# A minibinder against HisH, swap by swap

The surface we are looking at is made of a beta strand, a short helix beside it, and leucine-bearing loops and helical turns on either side. It belongs to HisH, a subunit of imidazole glycerol phosphate synthase, and a minibinder of 68 residues covers it.

The target sequence: CLGMQLLCAHSEEGDTACLGLIPATVRRFVERPGLRVPHMGWNGLSAQREHPLLHGLGESAQAYFVHSYAVPVNEWTLASADYGEPFSAVVARGNFHGMQFHPERSAAVGARLLRNFLEL

The starting binder: MKNKRYRILELEEGLFFRIPIDFVAKYKDFDSMSKKERVEIAKKFLRKNGYEGEEYDLLYKNLDKIAQ

In silico complex, binder last:
């Protein structure tokens, strides 16, 4: 989703300045044989730290992604995924929280994340 | 034991703003607010909580773009 990417300082998509809350640049995935852009489909989530948002997801949690640009892993990343390279799937800084995947399309994992978020 | 102390403002698909419930208690139609209304509330909170000065001009400009 575009929304999470807006938290960064800059995006390669349209060479655009963003909200500036995460000092990183949103970058397009590099296409190569067997790795098409956009990234479309289910992919696994890897927790980068313990956090209430990630409670109960389990080690094989998967979420549904549709995007060509991604936020690099940074100190505000709560969960990452891998598509040729690691990228941020869930970030949080201050009051702002971002999810790159579609929680409403991510079945039980998406529902659990939204539930955890509402209970923070 | 935990009481809800916050509400959630979705500002854009995949972008959420956690806001203290006391700050938004006066809004009777919270759950039916437009995106523009949600962004304006988030901006108001940010101004009252130290997000002031030139260094935040881009933040507010881009929040305004989200609201359009």
């Amino acid at each position: 989703c575009l929304g999470m990417q807006l938290l960064c300082a800059h995006s390669e998509e349209g060479d655009t300045a963003c909200l500036g809350l995460i000092p990183a640049t949103v970058r397009r995935f590099v296409e190569r044989p067997g790795l098409r852009v956009p990234h479309m489909g289910w992919n696994g989530l890897s927790a980068q730290r313990e956090h209430p948002l990630l409670h109960g997801l389990g080690e094989s949690a998967q979420a549904y992604f549709v995007h060509s640009y991604a936020v690099p892993v940074n100190e505000w990343t709560l969960a990452s995924a891998d598509y040729g390279e690691p990228f941020s799937a869930v970030v949080a800084r201050g009051n702002f929280h971002g999810m790159q995947f579609h929680p409403e399309r991510s079945a039980a994992v998406g529902a659990r994340l939204l539930r955890n978020f509402l209970e923070l | 034991m935990k009481n809800k102390r916050y509400r959630i403002l979705e500002l854009e698909e995949g972008l959420f703003f956690r806001i203290p419930i006391d700050f938004v208690a006066k809004y009777k139609d919270f759950d039916s607010m437009s995106k523009k209304e949600r962004v304006e509330i988030a901006k108001k909170f940010l101004r009252k909580n130290g997000y002031e000065g030139e260094e935040y001009d881009l933040l507010y400009k881009n929040l305004d773009k989200i609201a359009q």

All structures and effects here come from computational prediction, and none is confirmed by experiment.

The binder lays a hairpin alongside the target strand, with G14, F16 and R18 making backbone hydrogen bonds to the target's M99, H97 and N95. Its second helix lies across the target's L19 and L21. We compare each variant with the parent sequence, the best design so far, which changes only when a variant improves on it.

## The paired strand and the second helix

We begin with F16Y/L58N, which is predicted to be advantageous. Tyrosine keeps the backbone bond to the target's H97 and rests against its M99 and F117, just as phenylalanine does. At binder position 58, leucine grazes the target's A17 and C18, while asparagine has no lasting contact, and the binder's N62 loses its bond to target A17. These contacts do not explain the gain. Both swaps enter the parent sequence.

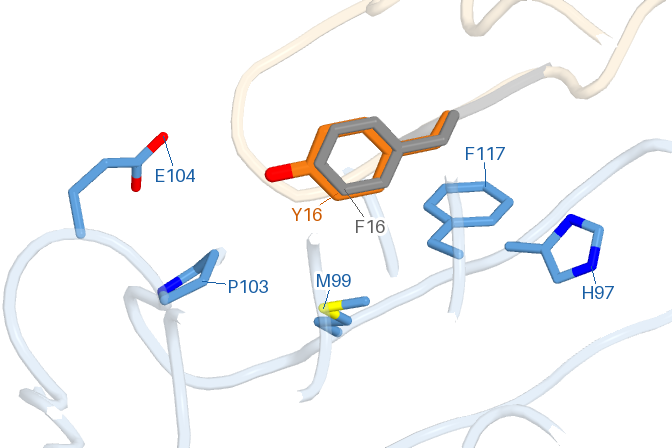
F16Y near the target's H97, M99 and F117, with the old side chain gray, the new one orange and target residues blue. These views use one predicted model apiece and draw its polar contacts as dashes; the text follows the consensus of the predictions, so the two can differ.

K4R/L59F is predicted to be tolerated, with no real change. Either basic residue at position 4 only brushes the target's L118. Phenylalanine at 59 keeps leucine's contacts with the target's L19 and L21 and also reaches F96, but the pair brings no net benefit and is not kept.

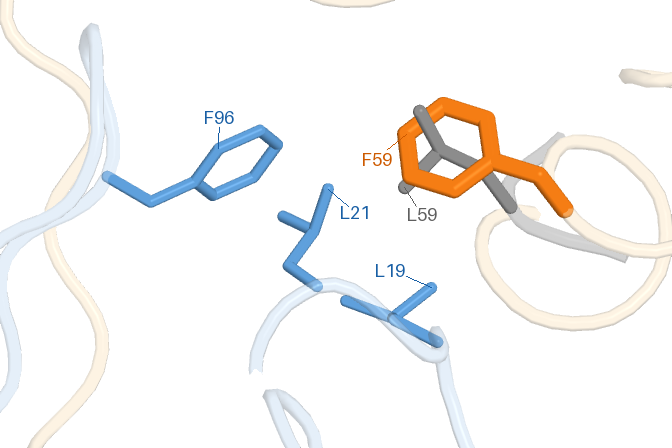
L59F beside the target's L19, L21 and F96.

## The hairpin and its turn

For L15D/Y16D, the predicted effect is severely damaging, and the binder can no longer be placed reliably. In the parent sequence, L15 sits against the target's G3 and L7, and Y16 against its M99 and F117. Burying carboxylates on this nonpolar surface is probably costly, and aspartate also suits strands poorly.

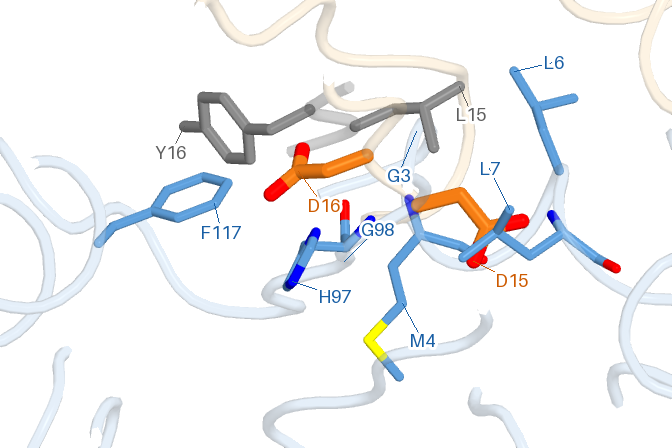
L15D/Y16D laid onto the parent's pose, near the target's G3, L7, H97 and F117.

L11R/L15V is also predicted to be severely damaging, leaving no trustworthy arrangement of the complex. The binder's L11 normally leans on the target's F96. Arginine brings a charge to that spot, while valine at 15 may be too short to cover the target's G3 and L7. Either could be responsible.

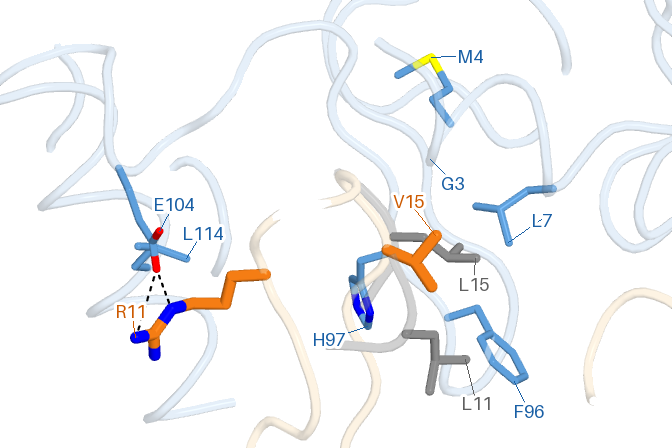
L11R/L15V with the target's G3, L7 and F96.

At the turn, E13N/G14N is predicted to be damaging. The binder's E13 contacts the target's C1, hydrogen-bonds to H102 and pairs its backbone with G3, whereas asparagine merely skims G3. At 14, asparagine keeps the backbone bond to target M99, loses that to M4 and bonds to F101. The turn seems to loosen from the target helix.

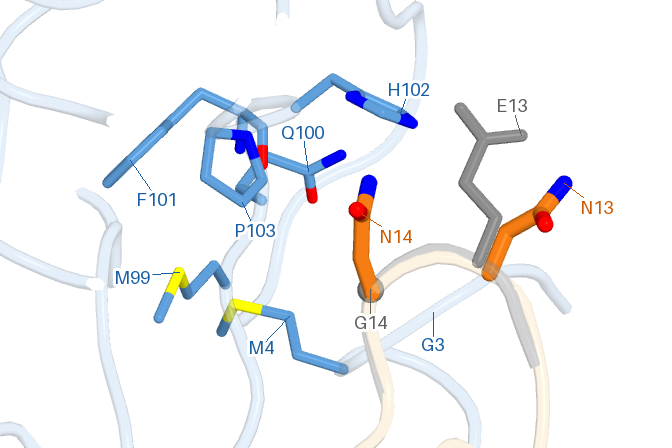
E13N/G14N near the target's G3, M99, F101 and H102.

Next comes L11Y/E12D, predicted to be strongly damaging. The parent's L11 touches target F96, and its E12 lies against target G3 and L6. A bulkier ring and a shorter acid could each disturb that fit, but there is no dependable model of the complex to tell us.

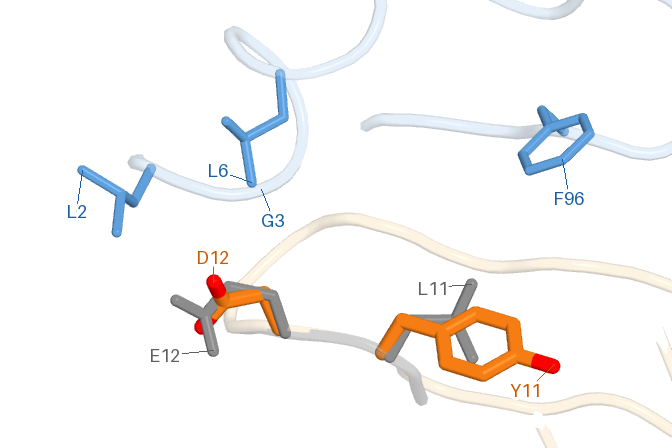
L11Y/E12D beside the target's G3, L6 and F96.

E13M/F45R is predicted to be highly damaging. Methionine retains the contact with target C1 and the backbone bond to G3, but gives up H102. At 45, a faint contact with target N95 disappears. Losing the histidine interaction may matter, as may disturbing the binder's first helix with arginine.

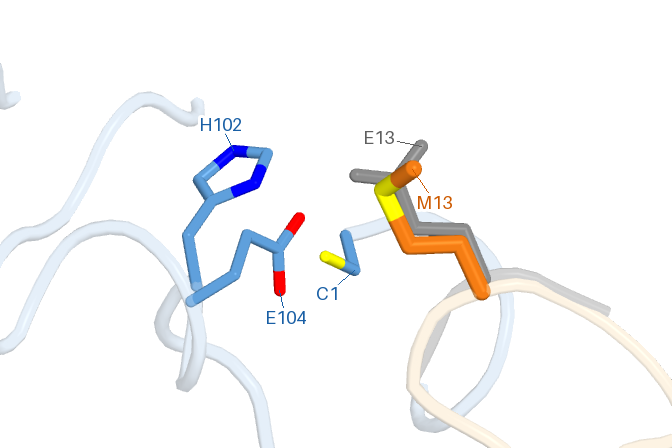
E13M near the target's C1, H102 and E104.

## The hydrophobic patch around the target's F96

With D22S/L59F, the prediction is neutral: the swaps are tolerated but not carried forward. Position 22 stays clear of the target with either side chain. F59 again adds the target's F96 to its contacts with L19 and L21.

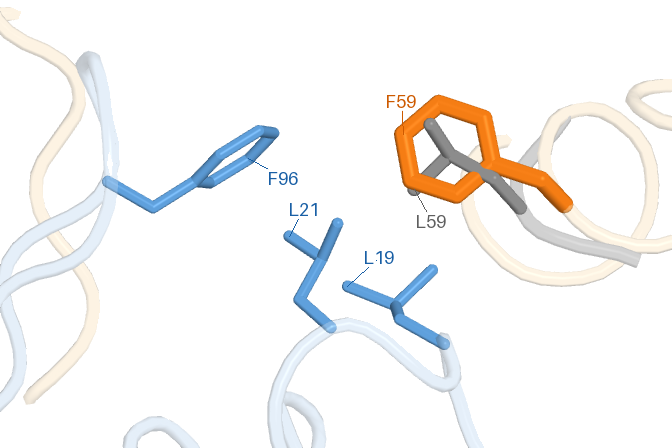
L59F among the target's L19, L21 and F96.

L11M/L15M is predicted to be damaging. Methionine at 11 lets go of the target's F96, while methionine at 15 spreads beyond target G3 and L7 to L6, L19 and F96. Touching more residues need not mean fitting better, and ordering these flexible side chains may carry a cost.

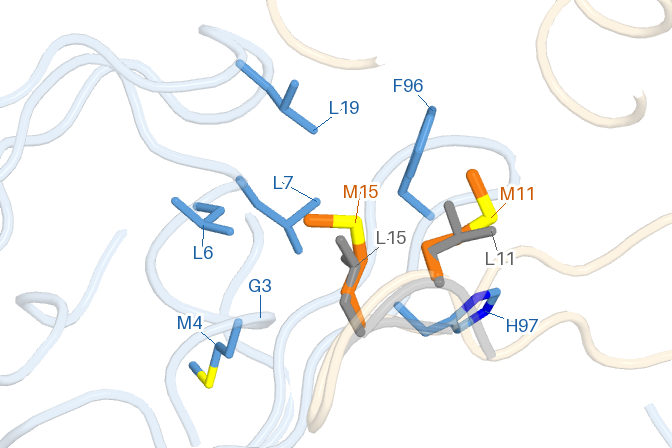
L11M/L15M with the target's G3, L6, L7, L19 and F96.

Y6A/L63F likewise comes out as damaging in the prediction. Alanine removes the ring that meets the target's L120, while phenylalanine at 63 keeps target L19 and adds F96. Elsewhere, the binder's E13 stops nestling against target H102 and approaches the like-charged E104. The lost packing or that repulsion could outweigh the new contact.

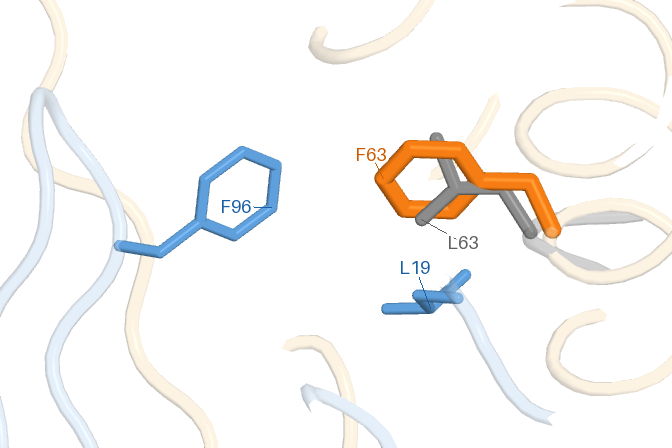
L63F beside the target's L19 and F96.

L59F/N62Q is predicted to be advantageous. F59 spans the target's L19, L21 and F96. Glutamine at 62 stays against target C18 and L19 but drops asparagine's bond to the C18 backbone, which now bonds to the binder's N58. Since L59F makes no difference with its earlier partners, N62Q or the combination probably matters, though neither swap is tested alone. Both join the parent sequence.

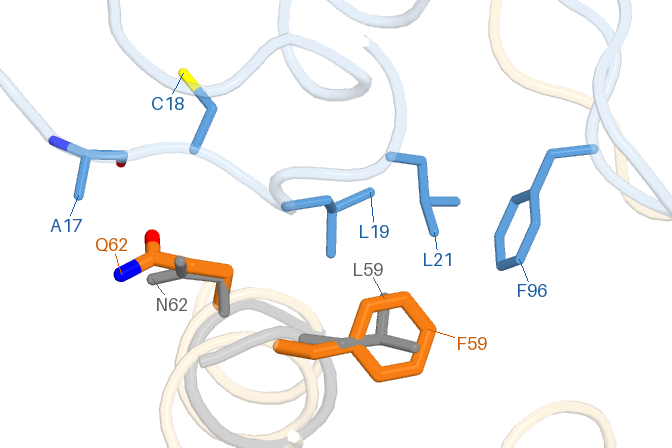
L59F/N62Q against the target's C18, L19, L21 and F96.

## The binder's helices and connecting loop

A42V/A67G is predicted to be tolerated, leaving things much as they are. Valine at 42 just reaches the target's F96, which alanine does not, and position 67 has no stable contact either way. The parent sequence stands.

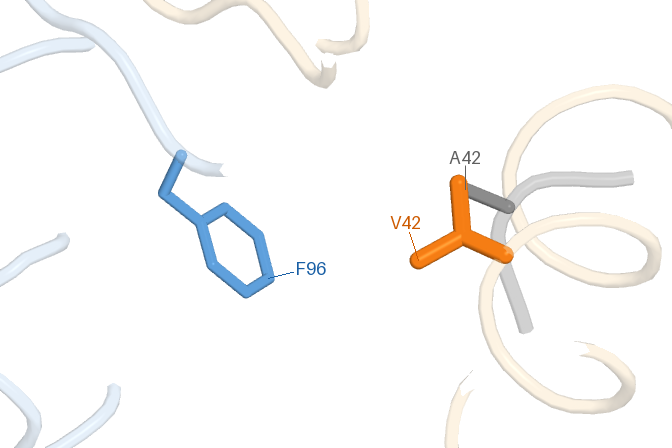
A42V near the target's F96.

For V24A/I41L, we again have a tolerated pair with essentially no predicted effect, and it is not kept. Neither position engages the target before or after, which may be why modest changes in shape pass unnoticed.

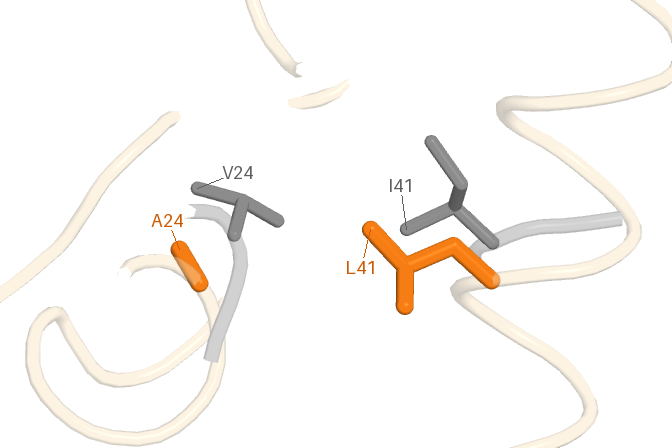
V24A/I41L, with no target residue close enough to draw.

A42V/D57E is predicted to be damaging. V42 grazes target F96 as before, and neither acid at 57 holds on to the target. The earlier tolerance of A42V casts suspicion on D57E or the pairing, but the contacts offer no explanation.

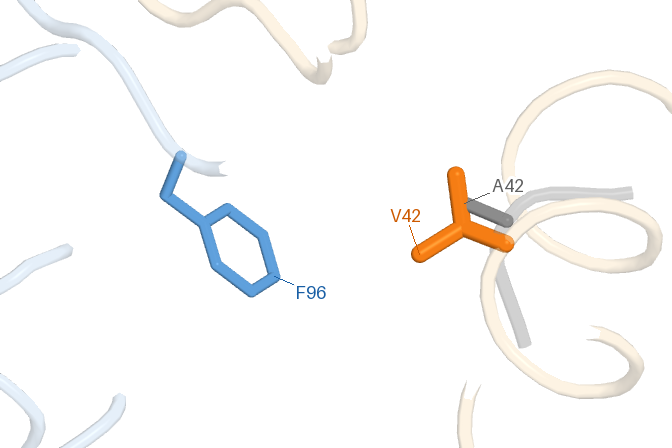
A42V alongside the target's F96.

## The target's first helix and neighboring loop

L15I/F17V is predicted to be severely damaging. Isoleucine keeps the target's G3 and L7 and adds L6, and valine still meets its N95 and F96. Nearby, however, the binder's E12 loses target G3, and E13 loses both target C1 and its backbone bond to G3. The beta-branched side chains may shift the hairpin enough to unseat its turn.

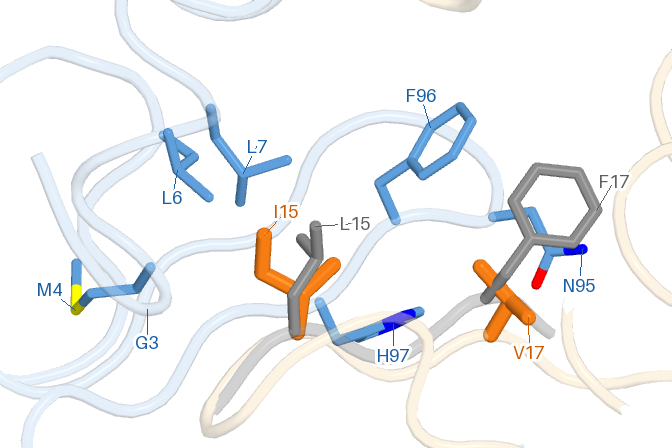
L15I/F17V with the target's G3, L6, L7, N95 and F96.

The prediction for E13Q/N58S is also strongly damaging. Glutamine hydrogen-bonds to the target's H102 and E104, but lacks glutamate's contact with C1 and backbone bond to G3. Serine at 58 loses the bond to target C18. The new bonds apparently do not make up for these losses.

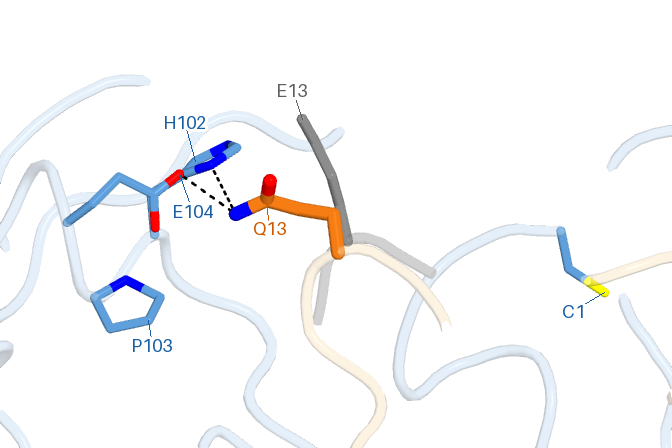
E13Q near the target's C1, H102 and E104.

L15T/F59V is predicted to be highly damaging. Threonine bonds to the backbone of target G3 but no longer reaches L7, and valine at 59 keeps target L19 while losing L21 and F96. Shrinking both side chains probably leaves nonpolar surface poorly covered.

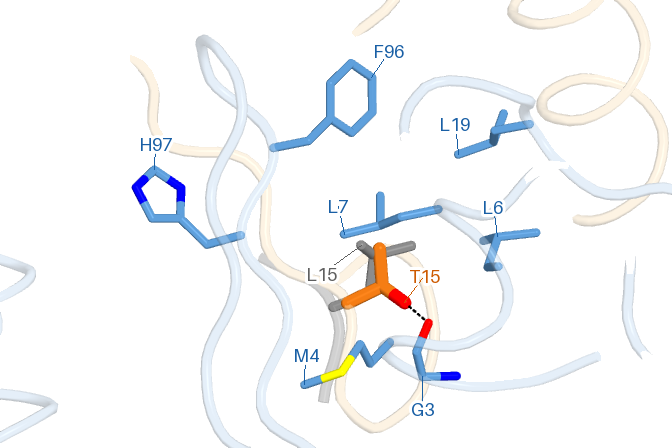
L15T beside the target's G3, L6 and L7.

With E12A/Q62N, the predicted effect is severely damaging. Alanine has only a glancing contact with target G3, where glutamate lies along G3 and L6. Asparagine at 62 slips off the target's C18 and L19, and the binder's N58 loses its bond to C18. Since earlier parents carry N62, E12A is a plausible contributor, but we cannot separate the swaps.

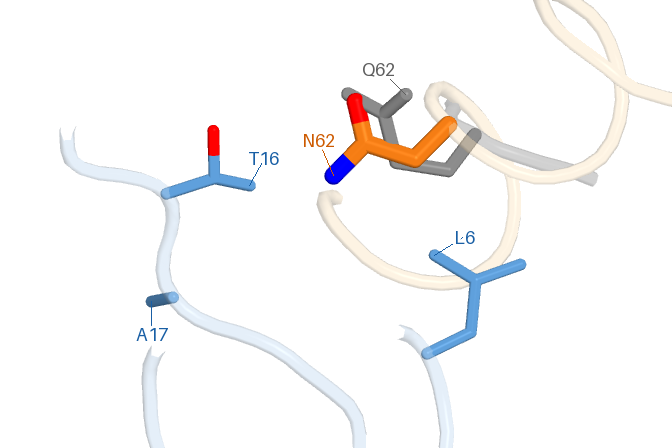
Q62N, with the old binder laid onto the new pose, near the target's L6, T16 and A17.

## The whole interface

The best design carries F16Y/L58N/L59F/N62Q. It is predicted to be far better than the start, and its interface is modelled with confidence.

Its sequence: MKNKRYRILELEEGLYFRIPIDFVAKYKDFDSMSKKERVEIAKKFLRKNGYEGEEYDNFYKQLDKIAQ

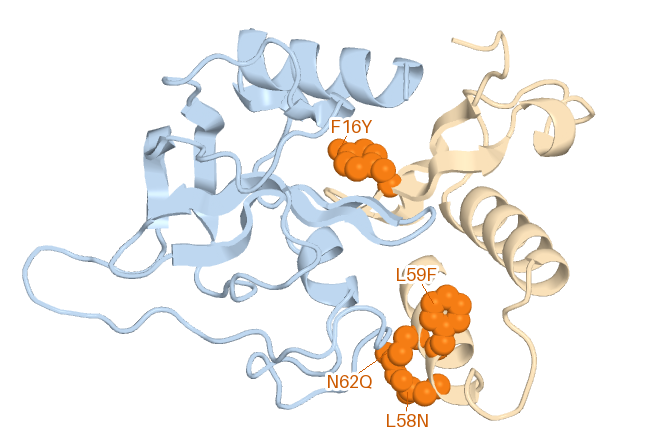
The final complex, with the target pale blue, the binder pale orange and side chains that differ from the start as orange spheres.

So what does HisH want from a binder? The predictions favor a hairpin that pairs its backbone with the target's N95, H97 and M99. Along it, they favor tyrosine at 16 over target M99 and F117, leucine at 11 and phenylalanine at 17 near target F96, and leucine at 15 against target G3 and L7. At the turn, they favor keeping the binder's E12, E13 and G14. Every variant that alters 13 or 15 fares worse, though always alongside another swap.

On the second helix, the favored combination is an aromatic F59 over the target's L19, L21 and F96, with Q62 against target C18 and L19 and N58 bonding to the C18 backbone.

The predictions argue against charged, polar or beta-branched replacements at 15, against trimming side chains that cover nonpolar target surface, and against gaining new contacts at the price of pulling the turn away from the target's G3.